The target, a ComK family protein, poses a problem of mixed chemistry. The site is a largely helical surface rich in aromatic and aliphatic side chains, interspersed with arginines and lysines, so a binder must cover nonpolar groups while accommodating the charges beside them.

Target sequence: MRRHYEIVEDTQALEPFYNEYGQLCTIVHETNATYIVEKSPLKIVEHSCTYYGCGYEGRLEAAKLILGLKQMVPICVCTSLRLYMIPTCSPESDKCFWLALRHIHGIERYKQKQAKVILSKGSSLILDVHRDTLEARRAKATLLFFTLETRCGIYKIIEQKFPLWRFF

The starting design is a three-helix minibinder of 66 residues: MDKDYKKFFKGLKEVSKILTKKEIIKLLILLYEYTMAKLDGDEEAAEEVAEEYEEFEAEVKRRLRQ

Predicted structure:
């Protein structure tokens, strides 16, 4: 039983649930382990932002500006560790999962209005969000990644290999 | 400081004008996956993404010729 957790490179997802005392808690999915944390997913994201040296509100406002979004905004928790988290609905909802961008390997339709997210090492989660909606959020998170990481020349990795002018 | 990053985003903006929404999403995801594979030093994964990107590019070009 843990009361504190910081998002790390192996963090794949934060899953909300209510414990037997009615407290909103988190199942933390890591690549090789799971943990129960006695804090909400949003509290873990907020704490993690502060832990890596920049408050959640500042991260949120930056992401809103960069992406042109007003709600359900992906968050950069740490640029140097490339920790980017995607909410599955409103972060204030007690049903909101947070997914790590680097650990999403695929998103499939599941039944009519749900999505199955394939994570690193083959685990998966079933989410109450349409596949197309979640894919669009995933794409927004990649745009946030490229925007924030570009100052170190990260675009050079792809510019040489995949020249965009070839589409014309 | 690095002026070439502005050129990259300008190019991305121009390409997005000729792609569908679904194609823009796939492009961003492929670029991200390749970048992460290279940063992780996983050349096998990077090559797999590069092959997928080439297939995607061909599909888009076929659509644009119609």
């Amino acid at each position: 039983m843990r009361r504190h957790y910081e998002i790390v490179e192996d963090t794949q997802a934060l899953e909300p649930f209510y414990n037997e005392y009615g407290q909103l808690c988190t199942i933390v999915h890591e690549t090789n382990a799971t943990y129960i944390v006695e804090k909400s997913p949003l509290k873990i994201v907020e704490h993690s932002c502060t832990y890596y040296g920049c408050g959640y509100e500042g991260r949120l406002e930056a992401a809103k500006l960069i992406l042109g979004l007003k709600q359900m905004v992906p968050i950069c928790v740490c640029t140097s560790l490339r920790l980017y988290m995607i909410p599955t609905c409103s972060p204030e909802s007690d049903k909101c999962f947070w997914l790590a961008l680097r650990h999403i390997h695929g998103i499939e339709r599941y039944k009519q209005k749900q999505a199955k997210v394939i994570l690193s090492k083959g685990s998966s989660l079933i989410l109450d969000v349409h596949r197309d909606t979640l894919e669009a959020r995933r794409a927004k998170a990649t745009l946030l990644f490229f925007t924030l990481e570009t100052r170190c020349g990260i675009y050079k990795i792809i510019e040489q290999k995949f020249p965009l002018w070839r589409f014309f | 400081m690095d002026k070439d990053y502005k050129k990259f985003f300008k190019g991305l903006k121009e390409v997005s004008k000729i792609l569908t929404k679904k194609e823009i999403i796939k492009l961003l995801i492929l670029l991200y996956e390749y970048t992460m594979a290279k940063l992780d030093g996983d050349e096998e994964a990077a090559e797999e993404v590069a092959e997928e990107y080439e297939e995607f590019e061909a599909e888009v070009k076929r659509r644009l010729r119609q």

Its first helix lies against target residues from Phe146 to Phe168, its second crosses the target's Phe145, Phe146 and Ile154, and its third meets the target's Phe162, Arg166 and Phe167. All structures and binding outcomes here are computed rather than measured.

## Round 1: D4S and A50Y

With D4S and A50Y, predicted binding is looser than in the starting design, which is retained. Binder Ser4 adds a hydrogen bond to target Tyr155. In helix 3, Tyr50 keeps alanine's contact with target Phe162 and reaches Lys161, hydrogen bonding to its backbone. These gains do not explain the decline, although binder Ile25 does lose contact with target Ala136.

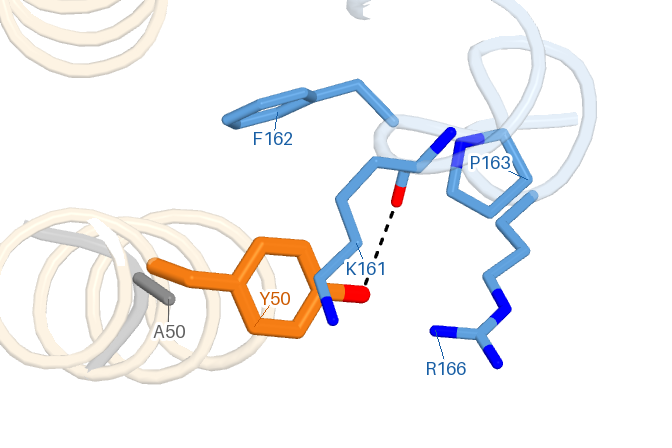
A50Y near target Lys161 and Phe162, with the old side chain gray, the new one orange and target residues blue. Dashes in these pictures mark polar contacts in a single prediction; the description keeps to bonds found in a majority of the models.

## Round 2: E14K and T35A

The pair E14K and T35A far outperforms the starting design in prediction and is carried forward. Binder residue 14 rests against target Phe168 as either glutamate or lysine. In helix 2, Ala35 keeps threonine's contacts with target Phe146 and Ile154 but gives up Phe145, while binder Tyr5 gains a hydrogen bond to the backbone of target Thr147. Removing a branched, hydroxyl-bearing side chain from a nonpolar patch may let the helix seat better, but neither substitution can be credited alone.

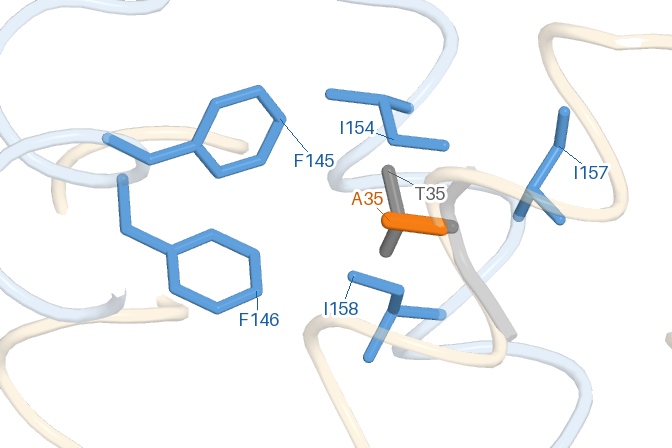
T35A among target Phe145, Phe146 and Ile154.

## Round 3: L39W

Computationally, the binder carrying L39W binds far less favorably than the best design so far. Binder Leu39 lies against target Arg82 and Ile154, whereas the tryptophan variant yields no reliable model of the complex. The indole ring is plausibly too large for this space, and leucine stays.

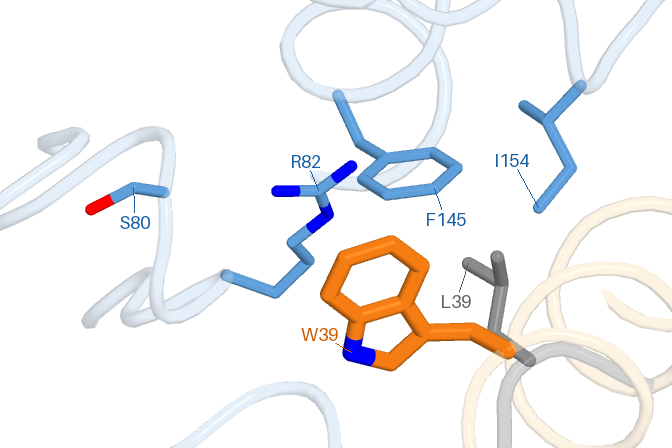
L39W beside target Arg82, Phe145 and Ile154.

## Round 4: A35G and A50I

Carrying A35G and A50I, the modelled complex appears about as stable as the best design so far, so neither is adopted. Without alanine's methyl group, binder Gly35 only grazes target Ile154 and Ile158, and binder Tyr32 loses its hold on target Arg102. Binder Ile50 meanwhile touches target Lys161 as well as Phe162. The effects may cancel, or both may be small.

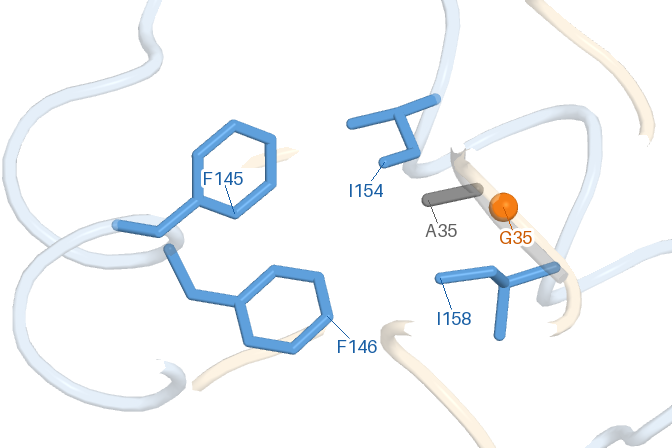
A35G facing target Phe146, Ile154 and Ile158.

## Round 5: D4N

Once D4N is made, the predicted interaction is strengthened, and the substitution is kept. Binder Asp4 makes only glancing contact with target Cys152, Tyr155 and Lys156, while Asn4 settles against Tyr155 and Lys156. Since the side chains are nearly equal in size, a reasonable inference is that the neutral amide sheds water more easily than the carboxylate on approaching the target.

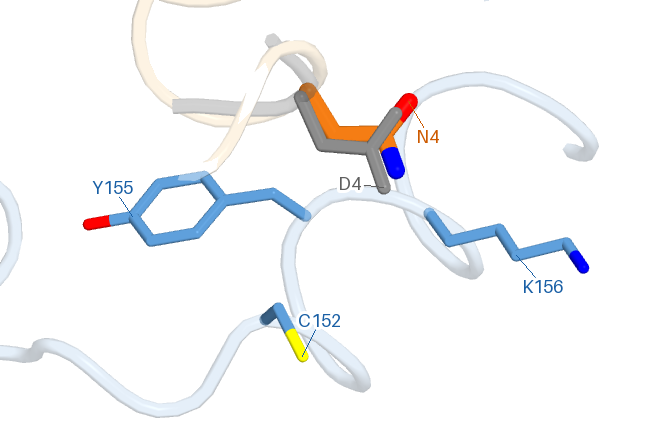
D4N near target Cys152, Tyr155 and Lys156.

## Round 6: Y5Q and K6R

Y5Q with K6R gives tighter predicted binding, and both enter the best design so far. Binder Tyr5 hydrogen bonds to the backbone of target Thr147; Gln5 bonds to the backbone at both Phe146 and Thr147 and still touches Tyr155. Binder Leu28 and Ala35 also gain target Leu143 and Phe145 respectively, though binder Asn4 leaves Tyr155. Binder residue 6 has no persistent target contact in either form, which makes the flexible glutamine the likelier cause without isolating it.

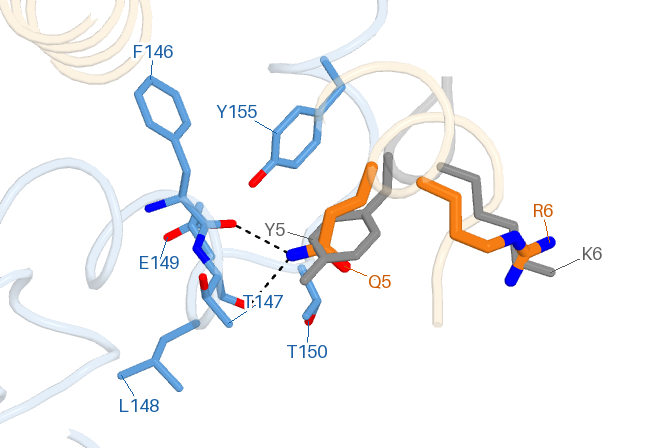
Y5Q and K6R, shown with target Phe146, Thr147 and Tyr155.

## Round 7: D2S and L39E

The set D2S and L39E roughly matches the best design so far in prediction and is not kept. Binder residue 2 remains at the fringe of the interface. Binder Glu39 exchanges leucine's packing against target Arg82 and Phe145 for a salt bridge to Arg82 and contacts with Ile154 and Ile157. A charge seems acceptable here, probably because it has a partner.

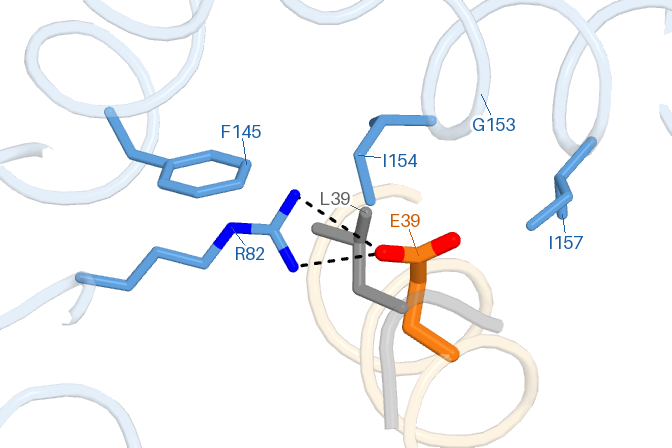
L39E with target Arg82, Ile154 and Ile157.

## Round 8: D2Q and L27H

In the calculation, the binder with D2Q and L27H compares unfavorably with the best design so far and is set aside. Binder Gln2 loses aspartate's faint target contacts. Binder His27 touches target Trp165 in place of leucine's partners, Leu164 and Phe167. Binder Leu12 also parts from target Leu164, and binder Val15 and Ile18 from target Phe167, suggesting that the polar ring unsettles a shared hydrophobic cluster.

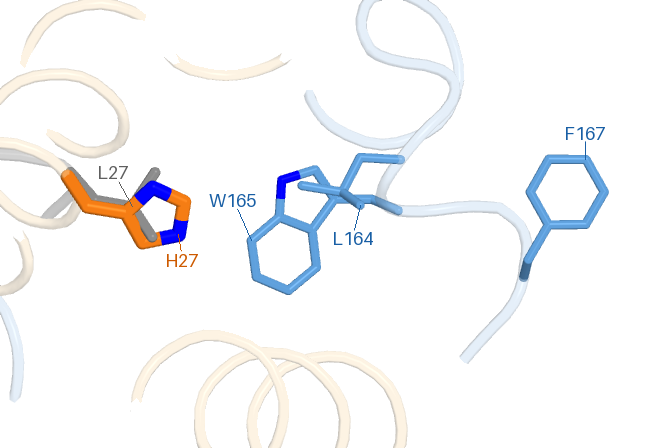
L27H near target Leu164, Trp165 and Phe167.

## Round 9: K61L

With K61L, the predicted complex appears as stable as the best design so far, which stays unchanged. Binder Lys61 hydrogen bonds to the backbone of target Arg166. Leucine instead leans on target Phe167, while binder Phe56 loses contact with that ring, in what looks like an even trade.

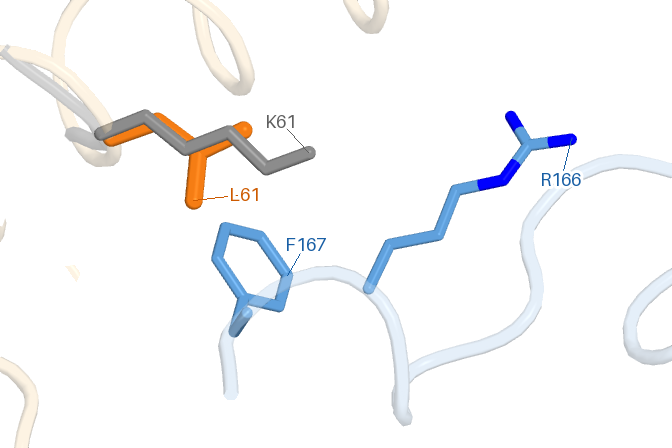
K61L beside target Arg166 and Phe167.

## Round 10: L12R and L31D

Once L12R and L31D are made, the computed interaction is severely undermined, and both are discarded. Binder Arg12 only brushes target Leu164, where leucine packs, and binder Asp31 retains target Phe146 but loses Phe162. The binder shifts, and its Gln5 loses its hydrogen bonds to the target backbone. Both substitutions put charge in nonpolar surroundings, so either could be responsible.

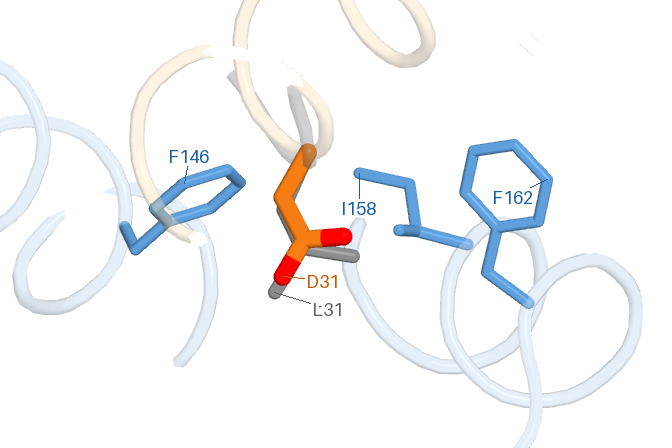
L31D among target Phe146, Ile158 and Phe162.

## Round 11: N4S

N4S is probably indistinguishable from the best design so far in predicted binding, and asparagine stays. Binder Ser4 gives up packing against target Lys156 and only skims Cys152 and Tyr155, while binder Gln5 gains a hydrogen bond to that tyrosine. The earlier benefit of D4N may therefore owe more to removing aspartate than to any particular asparagine contact.

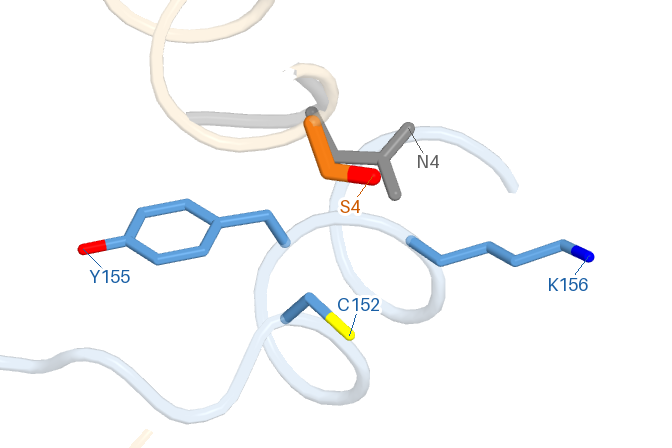
N4S near target Cys152, Tyr155 and Lys156.

## Round 12: K7R and I18V

Together, K7R and I18V stand level with the best design so far in prediction and are not adopted. Binder Arg7 forms a salt bridge with target Glu159, which lysine hardly reaches. The shorter binder Val18 keeps target Phe168 but loses Phe167. The new ion pair may offset the lost packing, or neither may matter much.

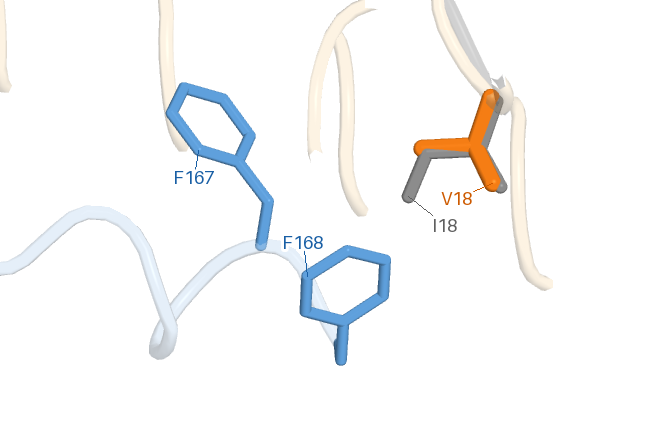
I18V beside target Phe167 and Phe168.

## Round 13: N4S and G11Q

Computationally, the binder carrying N4S and G11Q binds comparably to the best design so far, which is retained. Binder Ser4 again makes only light contact. Binder Gln11 lies against target Leu164, which glycine scarcely touches, but neighboring binder Leu12 loses that same partner, so the contact appears mainly to change hands.

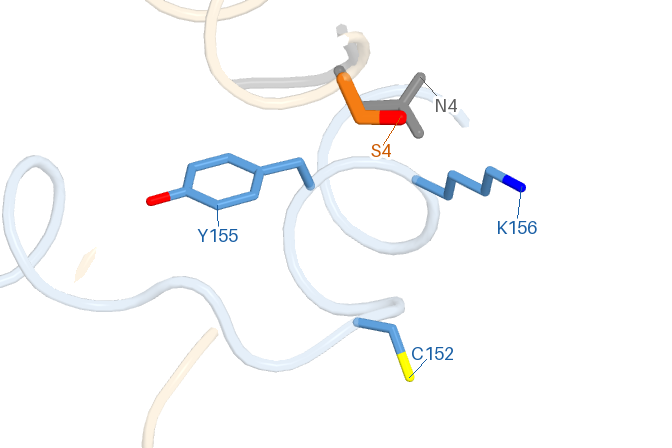
N4S, shown with target Tyr155 and Lys156.

## Round 14: E33K

Carrying E33K, the modelled complex appears about as stable as before, and the substitution is not kept. Binder Glu33 forms a salt bridge with target Arg138, whereas Lys33 finds no lasting partner. Tolerance of a charge reversal implies that this bridge contributes little, perhaps because water competes for both groups.

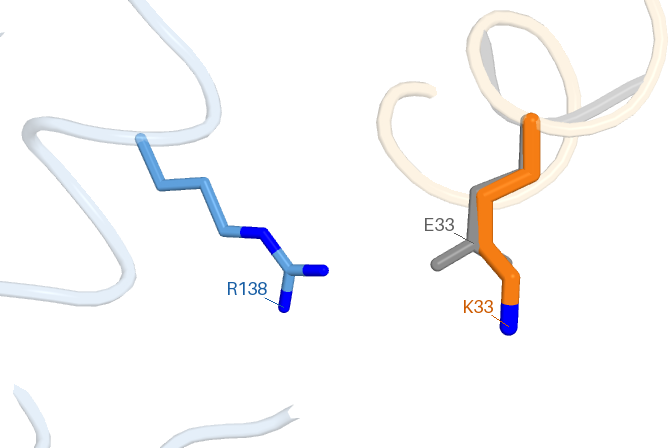
E33K opposite target Arg138.

## Round 15: F8M and L31V

With F8M and L31V in place, the predicted interaction is greatly weakened, and both are rejected. Binder Phe8 normally contacts target Phe146, Tyr155 and Ile158, and binder Leu31 spans target Phe146 and Phe162. The variant cannot be placed on the target with confidence. Shrinking both side chains plausibly leaves the center of the interface underfilled, though their separate effects are unknown.

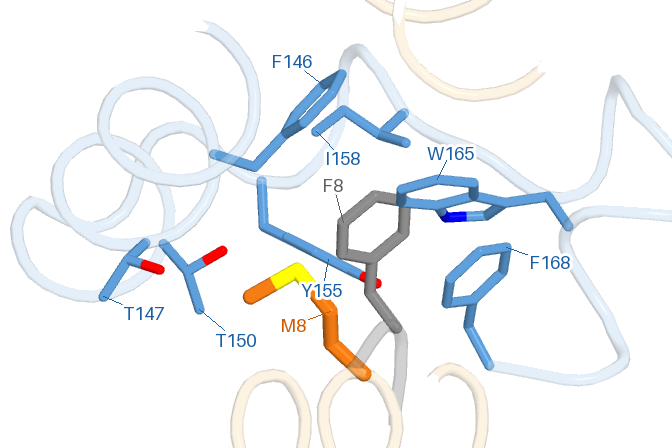
F8M among target Phe146, Tyr155 and Ile158.

## Round 16: K26R and K61L

K26R with K61L gives no clear change in predicted binding, and neither is carried forward. Binder residue 26 makes no sustained target contact as lysine or arginine. Binder Leu61 repeats the exchange of round 9, replacing a hydrogen bond to the backbone of target Arg166 with contact on Phe167.

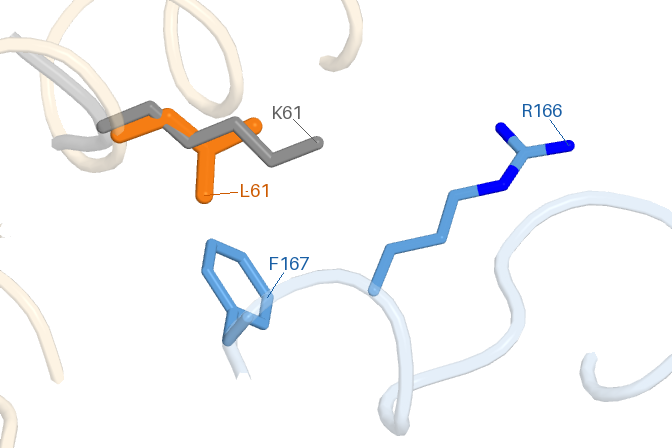
K61L, shown with target Arg166 and Phe167.

## Round 17: E33D

E33D matches the best design so far in the calculation, and glutamate stays. Binder Asp33 keeps the negative charge but is a methylene shorter, and the salt bridge to target Arg138 fades to a marginal contact. This supports the inference that the bridge is dispensable.

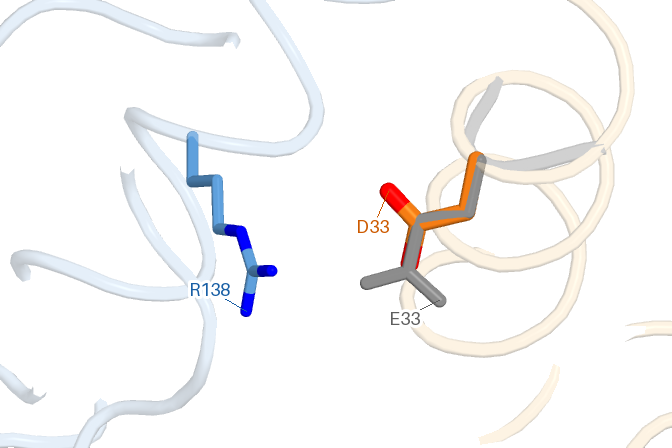
E33D opposite target Arg138.

## Round 18: E33M and F56Q

The binder bearing E33M and F56Q is computed to bind comparably to the best design so far and does not replace it. Binder Met33 loses the salt bridge and merely grazes target His105 and Arg138. Binder Gln56 gives up phenylalanine's contact with target Phe167, a loss perhaps tolerated because other binder residues, including Tyr53 and Val60, also cover that ring.

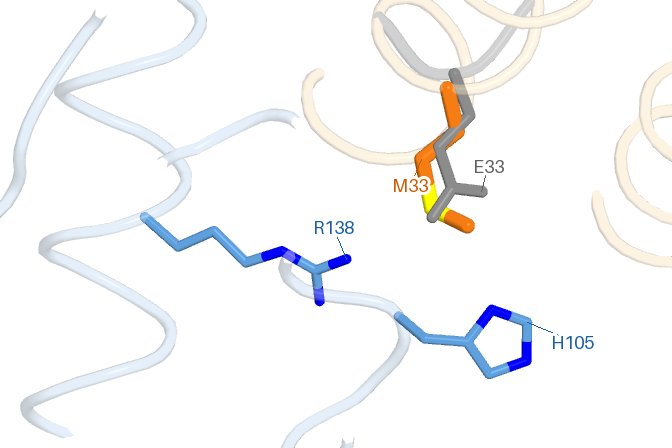
E33M near target His105 and Arg138.

## Round 19: K7V and L27F

Carrying K7V and L27F, the predicted complex appears far less stable, and both are dropped. Binder residue 7 swaps a faint contact with target Glu159 for one with Trp165. Binder Phe27 keeps target Leu164 but loses Phe167, and farther away, binder Gln5 and Phe9 disengage from target Phe146. The larger ring may displace helix 1, although valine, a poor helix former, could also contribute.

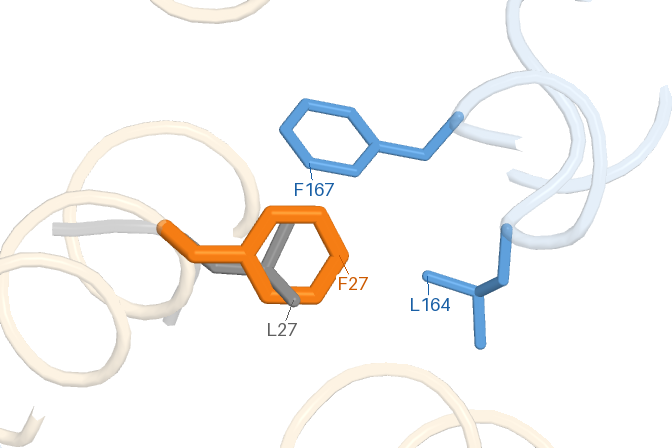
L27F beside target Leu164 and Phe167.

## What the target asks of a binder

The best design overall carries D4N, Y5Q, K6R, E14K and T35A. Its interface is modelled with confidence, and it is predicted to bind far better than the starting design.

Final sequence: MDKNQRKFFKGLKKVSKILTKKEIIKLLILLYEYAMAKLDGDEEAAEEVAEEYEEFEAEVKRRLRQ

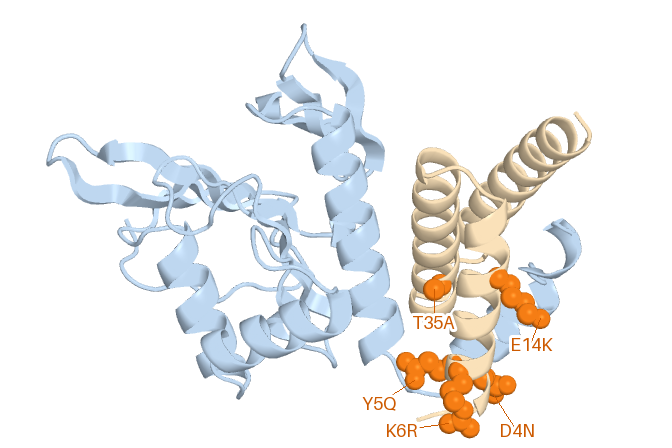
The final complex, with the target pale blue, the binder pale orange and side chains that differ from the start as orange spheres.

The predictions favor a closely fitted hydrophobic center. Binder Phe8 and Leu31 meet target Phe146, as do Phe9 and Tyr32, which are never varied, while binder Leu12 and Leu27 cover target Leu164. Leucine is the preferred residue at binder position 27, where variants containing histidine or phenylalanine fare worse, and a small residue such as alanine suits position 35. These preferences are inferred from paired substitutions.

Near the binder's amino terminus, the predictions favor neutral polar side chains: asparagine or serine at position 4, and glutamine at position 5 to reach the target backbone. Binder position 39 accepts leucine or a glutamate paired with target Arg82. Binder positions 33, 56 and 61 tolerate the changes tried, and no variant that adds or removes a peripheral salt bridge at positions 7 or 33 clearly alters predicted binding.

The changes to avoid in the binder are tryptophan at position 39, charges at positions 12 and 31 together, and smaller side chains at positions 8 and 31 together. Within the nonpolar center, the predictions favor side chains that match the available space as well as its chemistry.